# Editing a minibinder against a halobacterial output domain

A tyrosine, flanked by a leucine and a tryptophan on a short helix, is the landmark of this site. It belongs to a halobacterial output domain-containing protein from Halorientalis, and the target sequence may be just one domain of that protein. The binder is a helical protein of 74 residues.

Target: MEAHAPAKPVERISTRVIESIADARGVDPTELDVPLYWEIDLEALDKLCASDSDDLAVTFTYDGTTVTVQSDGHVDVGGSAEA

Starting binder: SMSKKEAKKLIEDLVTEHLEEFPEIYILEHFEETAGILTEIIFEELKDEGLSKKRIGKIVYKIVKKVVKALKNQ

Co-folded model of the target and the binder:
């Protein structure tokens, strides 16, 4: 029996969200002008994704783009299809 | 009451002071979280000054982004 503590990487959902938005826009995350925390509570996002509840999602608008974050950590960025 | 320029300067000084507590790699990898954390800290420190958390958060965000860009240029 292996006696290992689970190594769970600390992944901030807010980082994943901003990286997803930046990737959808084809820019570096530092080029985004609107702070994410203006639009959503970053600790609340982390708590949503730390729960064992499935089928939970948060949808909010970030700088004119619709963002959906699911409790499994999946991030969908809609309405920002302009390249 | 405090002018916008005076508020910006005060916030810039506080950000500079508190960023010394953050490892550079954390700032580089998690700048949105860094800015959010600093905003909460600074808002609490300035709660008697009548500055909104939104205004503080925008100034902090701009400063933290500048720090990230400077660190990338090292």
């Amino acid at each position: 029996m292996e006696a290992h503590a689970p190594a769970k990487p600390v992944e901030r959902i807010s980082t994943r969200v901003i990286e997803s938005i930046a990737d959808a826009r084809g820019v570096d995350p530092t080029e985004l002008d609107v702070p994410l925390y203006w639009e959503i509570d970053l600790e609340a996002l982390d708590k949503l994704c730390a729960s064992d509840s499935d089928d939970l999602a948060v949808t909010f608008t970030y700088d004119g783009t619709t963002v959906t974050v699911q409790s499994d950590g999946h991030v969908d960025v809609g309405g920002s299809a302009e390249a | 009451s405090m002018s916008k320029k005076e508020a910006k300067k005060l916030i810039e000084d506080l950000v500079t002071e508190h960023l010394e507590e953050f490892p550079e790699i954390y700032i580089l990898e998690h700048f949105e979280e860094t800015a959010g954390i600093l905003t909460e800290i600074i808002f609490e420190e300035l709660k008697d000054e009548g500055l909104s958390k939104k205004r503080i958060g925008k100034i902090v965000y701009k400063i933290v982004k500048k720090v990230v860009k400077a660190l990338k240029n090292q």

Every complex here is a computed model, and every binding outcome a prediction rather than a measurement.

The landmark is target Y37. Initially, the binder's third helix meets it along with target S14, I18 and L36, while the fourth helix runs from target W38 past a loop (L32 to P35) to T30. Each step edits the current lead, initially the starting binder, and is judged against it. All edited positions are the binder's.

## Step 1: G36->V

G36->V makes predicted binding much weaker. This third-helix glycine only grazes target Y37, and with valine the model finds no reliable placement for the binder. A branched, greasy side chain may be too bulky here, and valine is also a mediocre helix former. The edit is dropped.

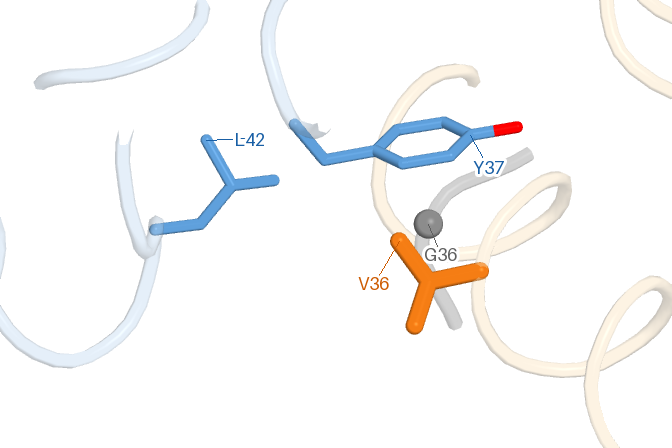
G36->V beside target Y37 and L42, with the old side chain in gray, the new in orange and target residues in blue. Throughout, dashed lines are the polar contacts of just the one model drawn; some don't hold up in repeat predictions, and the text doesn't count them.

## Step 2: E32->D/V60->Y/K65->R/K69->M

With E32->D/V60->Y/K65->R/K69->M, the modelled interface deteriorates sharply, and the set is discarded. Binder E32 lies against target I18 and L36 and hydrogen-bonds to the L36 backbone, which a shorter aspartate might not reach. Binder K65 and K69 form salt bridges with target D33 and E31, while binder V60 has no lasting contact. The variant docks too uncertainly to single out a cause.

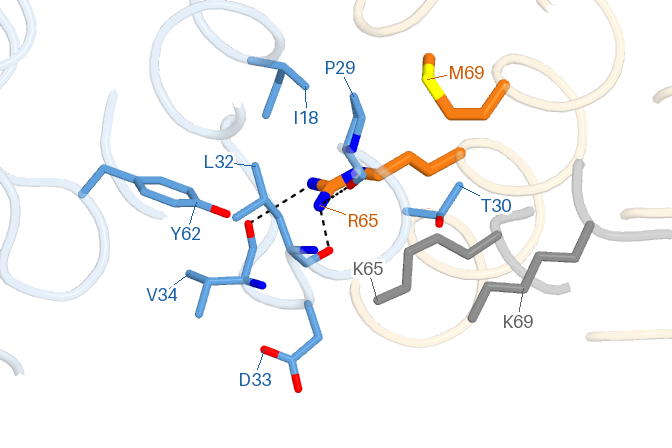
K65->R and K69->M, with target residues including T30, L32 and D33.

## Step 3: Y61->M

Y61->M is predicted to be severely damaging and is not kept. From the fourth helix, the tyrosine covers target D33, V34, P35 and Y37 and hydrogen-bonds to the target's L32 backbone. Methionine yields no dependable complex, suggesting that a flexible hydrophobic chain cannot replace this broad ring with its polar tip.

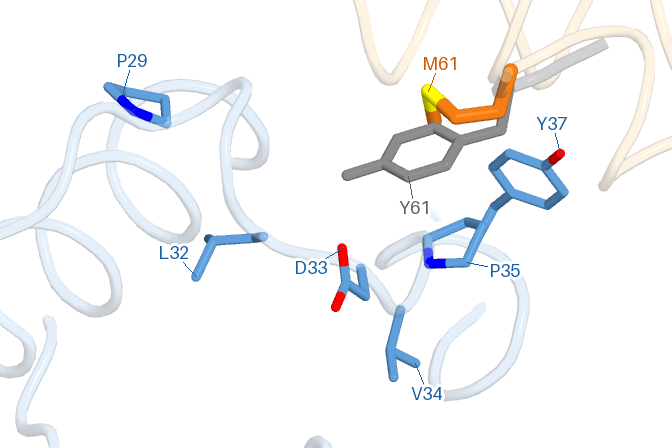
Y61->M among target L32, D33, V34, P35 and Y37.

## Step 4: E32->K/G57->A

Predicted binding is far weaker after E32->K/G57->A, so the current lead stays. Lysine reverses the charge of the side chain that bonds to the target's L36 backbone. Alanine adds a methyl group where binder G57 comes close enough to hydrogen-bond to target Y37 through its backbone. Either could explain why the model cannot settle on a binding mode.

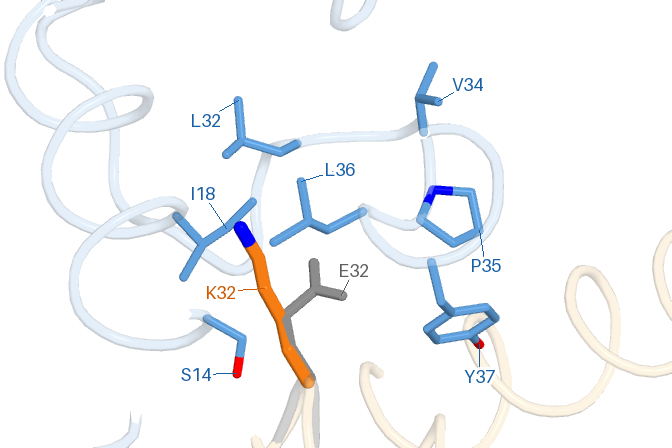
E32->K near target I18, L36 and Y37, with the variant laid onto the earlier design's pose.

## Step 5: Y26->Q/F31->I/A35->G/K58->M

The modelled interface deteriorates with Y26->Q/F31->I/A35->G/K58->M, and none of these edits is retained. Binder position 26 loses a faint contact with target R12. Binder F31 rests against target P29 and T30, whereas isoleucine only brushes T30, and glycine largely gives up alanine's contact with target Y37. Methionine still lies along target P35 and W38 but lacks lysine's hydrogen bond to the target's D33 backbone. These small losses plausibly add up.

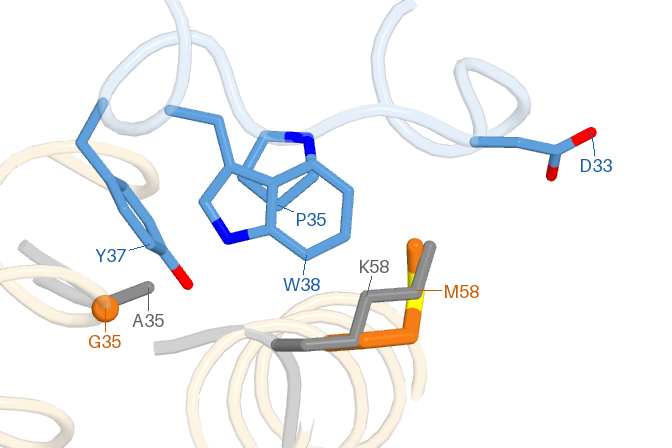
K58->M and A35->G with target D33, P35, Y37 and W38.

## Step 6: E33->L/I37->E

E33->L/I37->E is predicted to be advantageous, and the variant becomes the current lead. Binder E33 touches target R12 and hydrogen-bonds to target S14, but sits near the like charge of target D46. Leucine gives up S14, keeps R12 and reaches target L42, so relief of repulsion and new hydrophobic contact probably outweigh the lost bond. Binder position 37 makes no steady contact before or after, though its contribution cannot be separated.

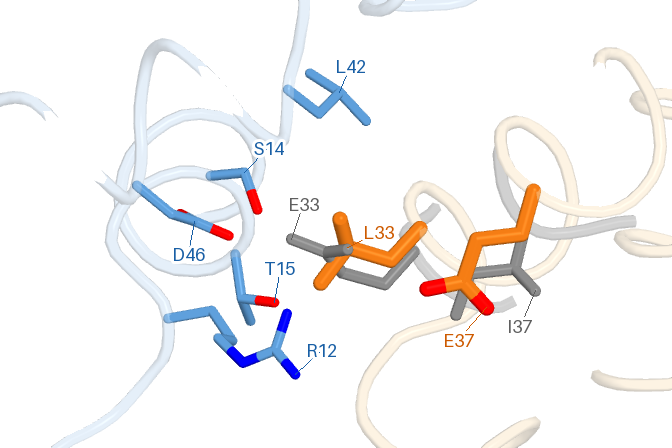
E33->L and I37->E, with target R12, S14, L42 and D46.

## Step 7: E29->Y/H30->Y/Y61->V/K69->H

After E29->Y/H30->Y/Y61->V/K69->H, predicted binding is much weaker, and the set is dropped. Two tyrosines arrive near target T15, which binder E29 skims and binder H30 hydrogen-bonds to. Valine removes the ring lying over target P35 and Y37, and histidine is poorly suited to keeping binder K69's salt bridge with target E31. No credible complex emerges to tell these effects apart.

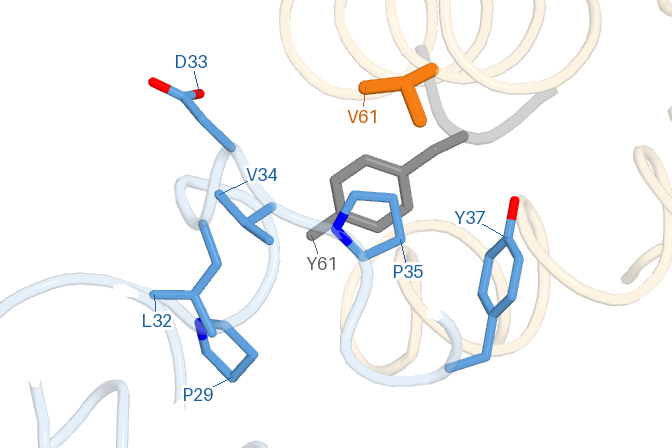
Y61->V facing target L32, V34, P35 and Y37.

## Step 8: F31->Y

F31->Y weakens predicted binding and is not carried forward. The ring still meets target P29 and T30 and adds a hydrogen bond to the P29 backbone. Elsewhere, binder E29 gains a backbone hydrogen bond to target T15, while binder K69 loses its salt bridge with target E31. These contacts do not clearly explain the decline, and extra hydrogen bonds evidently guarantee nothing.

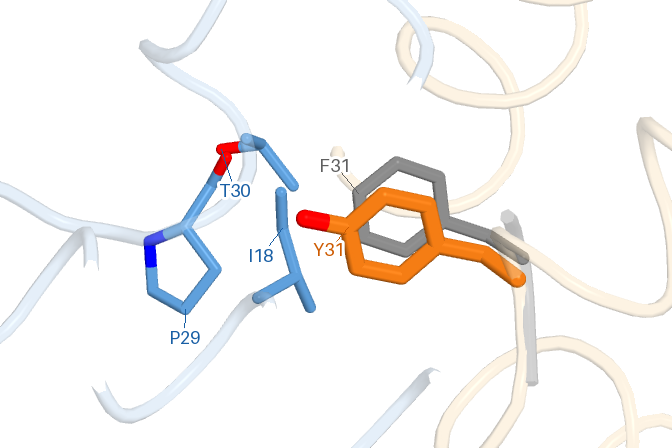
F31->Y beside target I18, P29 and T30.

## Step 9: K54->L/Y61->F

The modelled interface deteriorates greatly with K54->L/Y61->F, leaving the current lead in place. Phenylalanine keeps tyrosine's nonpolar contacts but cannot bond to the target's L32 backbone. Binder K54 lies along target W38 and makes a backbone hydrogen bond to it, whereas leucine hardly reaches it. Binder H30 also loses target R12, and binder K65 its bond to the target's T30 backbone. The loosening is widespread, and either edit could be responsible.

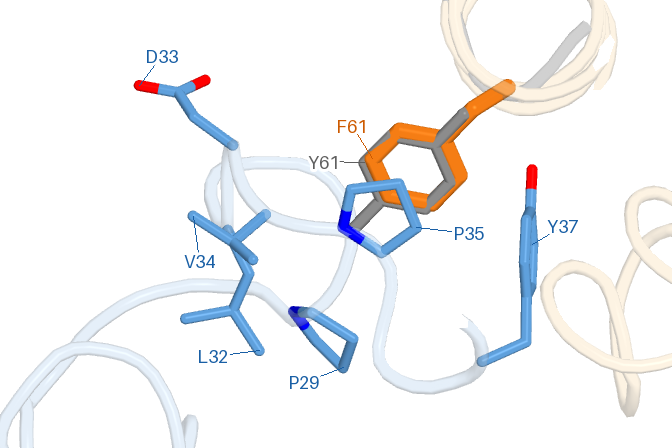
Y61->F with target L32, D33, V34, P35 and Y37.

## Step 10: E29->L/E32->L/K58->E/Y61->F

E29->L/E32->L/K58->E/Y61->F is predicted to be heavily damaging and is set aside. Binder position 29 has little contact to lose, but the other edits remove groups that hydrogen-bond to the target backbone at L36, D33 and L32, respectively. Glutamate at binder position 58 also puts negative charge near target D33. Together these changes may explain the lack of a trustworthy docked structure.

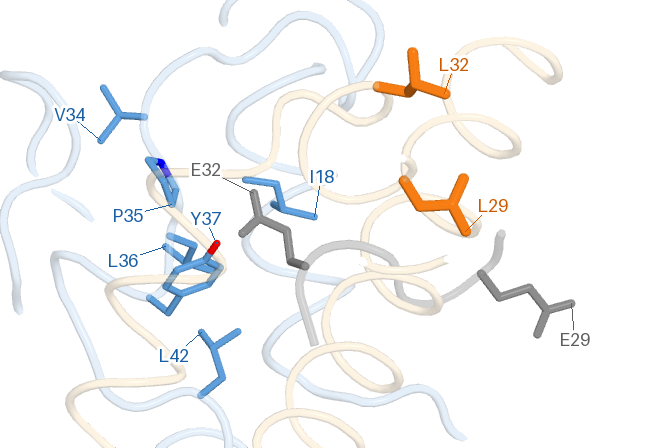
E32->L and E29->L, with target I18, L36 and Y37 and the variant laid onto the earlier design's pose.

## Step 11: Y61->V

Y61->V alone makes predicted binding far weaker, and tyrosine stays. Valine is probably too short to span target V34, P35 and Y37, and the binder's placement becomes uncertain. This edit could by itself account for step 7, which therefore says little about its companions.

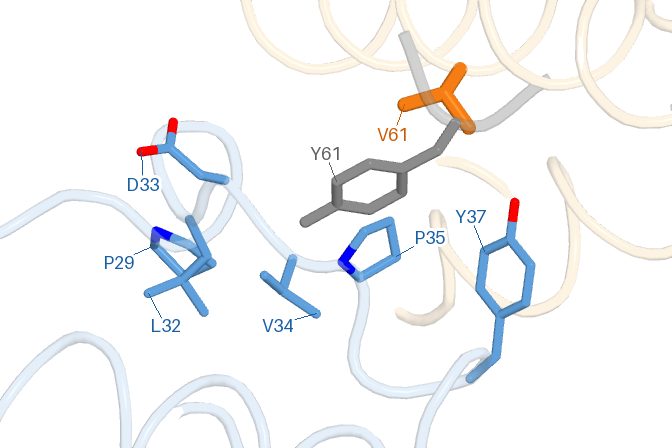
Y61->V opposite target D33, V34, P35 and Y37.

## Step 12: H30->N/A35->I/G57->M/K65->Y

With H30->N/A35->I/G57->M/K65->Y, the modelled interface deteriorates drastically, and the set is discarded. Binder A35 and G57 are tiny residues meeting target Y37, so enlarging both may crowd it. The other edits alter hydrogen-bonding partners of target T15 (binder H30) and of the target backbone at T30 and L32 (binder K65). Without a reliable complex, crowding remains an inference.

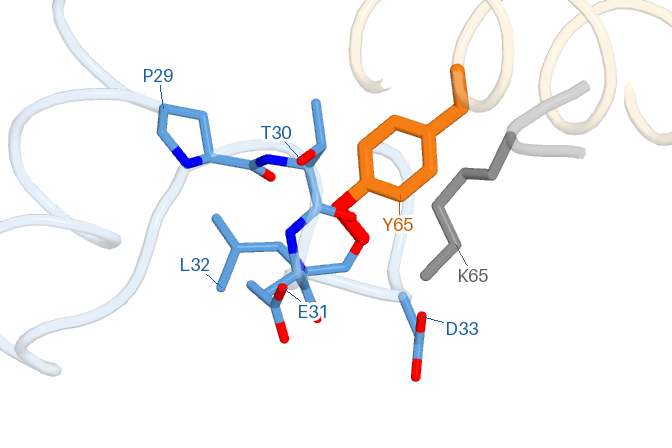
K65->Y near target T30, E31, L32 and D33.

## Step 13: L33->M/K58->P

Predicted binding falls steeply with L33->M/K58->P, and neither edit is kept. Methionine is a mild change to the leucine touching target R12 and L42. Proline is the likelier reason that no convincing complex forms, since it can distort the fourth helix and removes lysine's reach to target D33, P35 and W38.

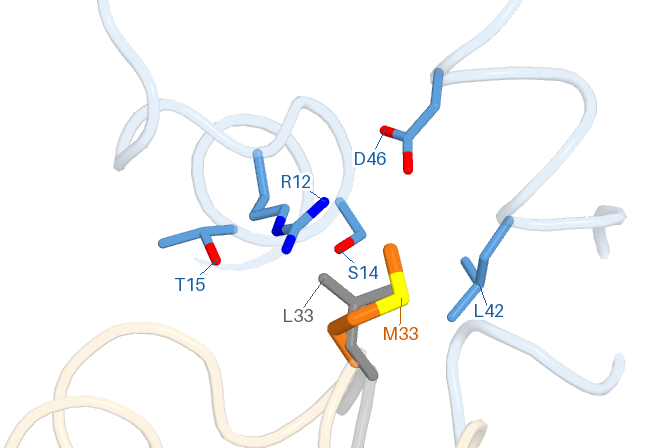
L33->M with target R12, S14, L42 and D46.

## Step 14: A35->Q/V68->S

A35->Q/V68->S is predicted to be strongly damaging, so the current lead is unchanged. Glutamine puts a long polar chain where alanine fits against target Y37, and serine shrinks the nonpolar surface that binder V68 offers target T30. Crowding, lost contact or both could underlie the uncertain docking.

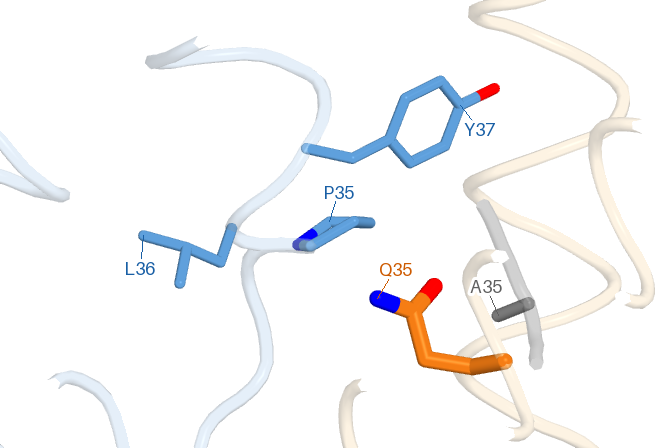
A35->Q beside target P35, L36 and Y37.

## Step 15: G36->S

The modelled interface improves with G36->S, which joins the current lead. Serine makes firm contact with target Y37, where glycine only grazes it. Set beside the valine of step 1, tried on the starting binder, this suggests room for a small side chain but not a branched one.

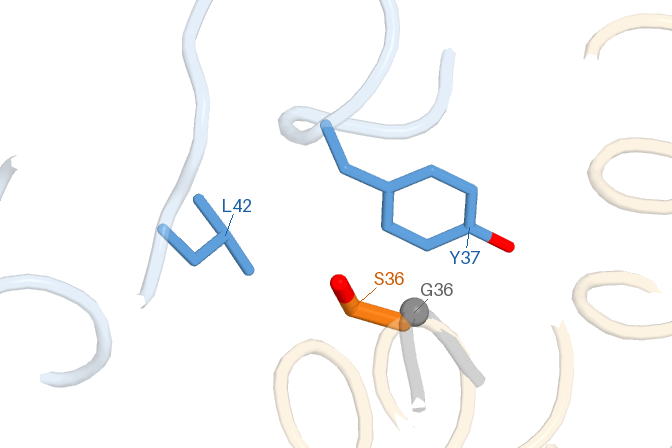
G36->S beside target Y37 and L42.

## Step 16: E29->K/H30->N/F31->K/K65->Q

Predicted binding is stronger with E29->K/H30->N/F31->K/K65->Q, and all four edits are kept. Binder K29 gains a backbone hydrogen bond to target T15. Binder N30 keeps histidine's bond to T15 and adds bonds to the target backbone at V10 and R12. Binder K31 still lies against target P29 and T30 and bonds to the P29 backbone, while binder Q65 preserves lysine's bonds to the target's T30 and L32 backbone.

Meanwhile, binder Y61 loses its bond to target L32 and its contact with target D33, so neither appears indispensable. No edit can take sole credit. Asparagine is a plausible contributor despite its presence in step 12, whereas the new bonds at binder positions 29 and 31 also appear in the weaker model of step 8.

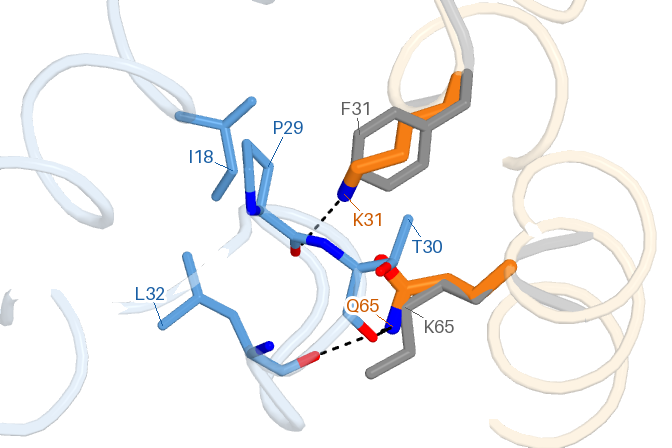
K65->Q and F31->K with target P29, T30 and L32, the old binder laid onto the new pose.

## The final design

The best design overall comes from step 16 and carries E29->K/H30->N/F31->K/E33->L/G36->S/I37->E/K65->Q. Its interface is confidently modelled, and its predicted binding is far stronger than the starting binder's.

Final binder: SMSKKEAKKLIEDLVTEHLEEFPEIYILKNKELTASELTEIIFEELKDEGLSKKRIGKIVYKIVQKVVKALKNQ

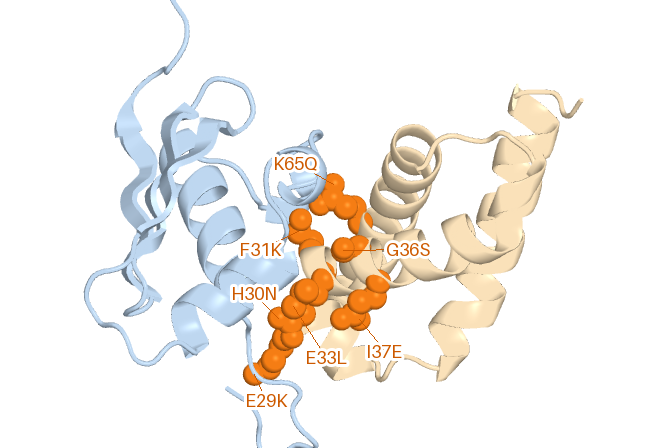
The whole final complex, with the target pale blue, the binder pale orange and side chains that differ from the start as orange spheres.

## What this target wants from a binder

The predictions favor surrounding target Y37 with one aromatic ring and several small residues. Binder Y61, which also covers target V34 and P35, has the clearest support, since methionine and valine are each very damaging alone. Serine suits binder position 36. Alanine at 35 and glycine at 57 are best kept, though their replacements come only in combination.

Around this core, the models favor side chains that reach the target's backbone: binder N30 to target V10 and R12, binder E32 to target L36, binder K58 to target D33, and binder Q65 to target T30 and L32. Lysines at binder positions 54 and 58 lie along target W38, and binder K31 and V68 meet target T30. Leucine at binder position 33 suits the patch formed by target R12 and L42. This evidence comes from grouped edits and is less certain.

The predictions argue against bulk beside target Y37, loss of the ring at binder position 61 and tyrosine at binder position 31. More tentatively, they disfavor negative charge near target D46 and proline within the binder's fourth helix.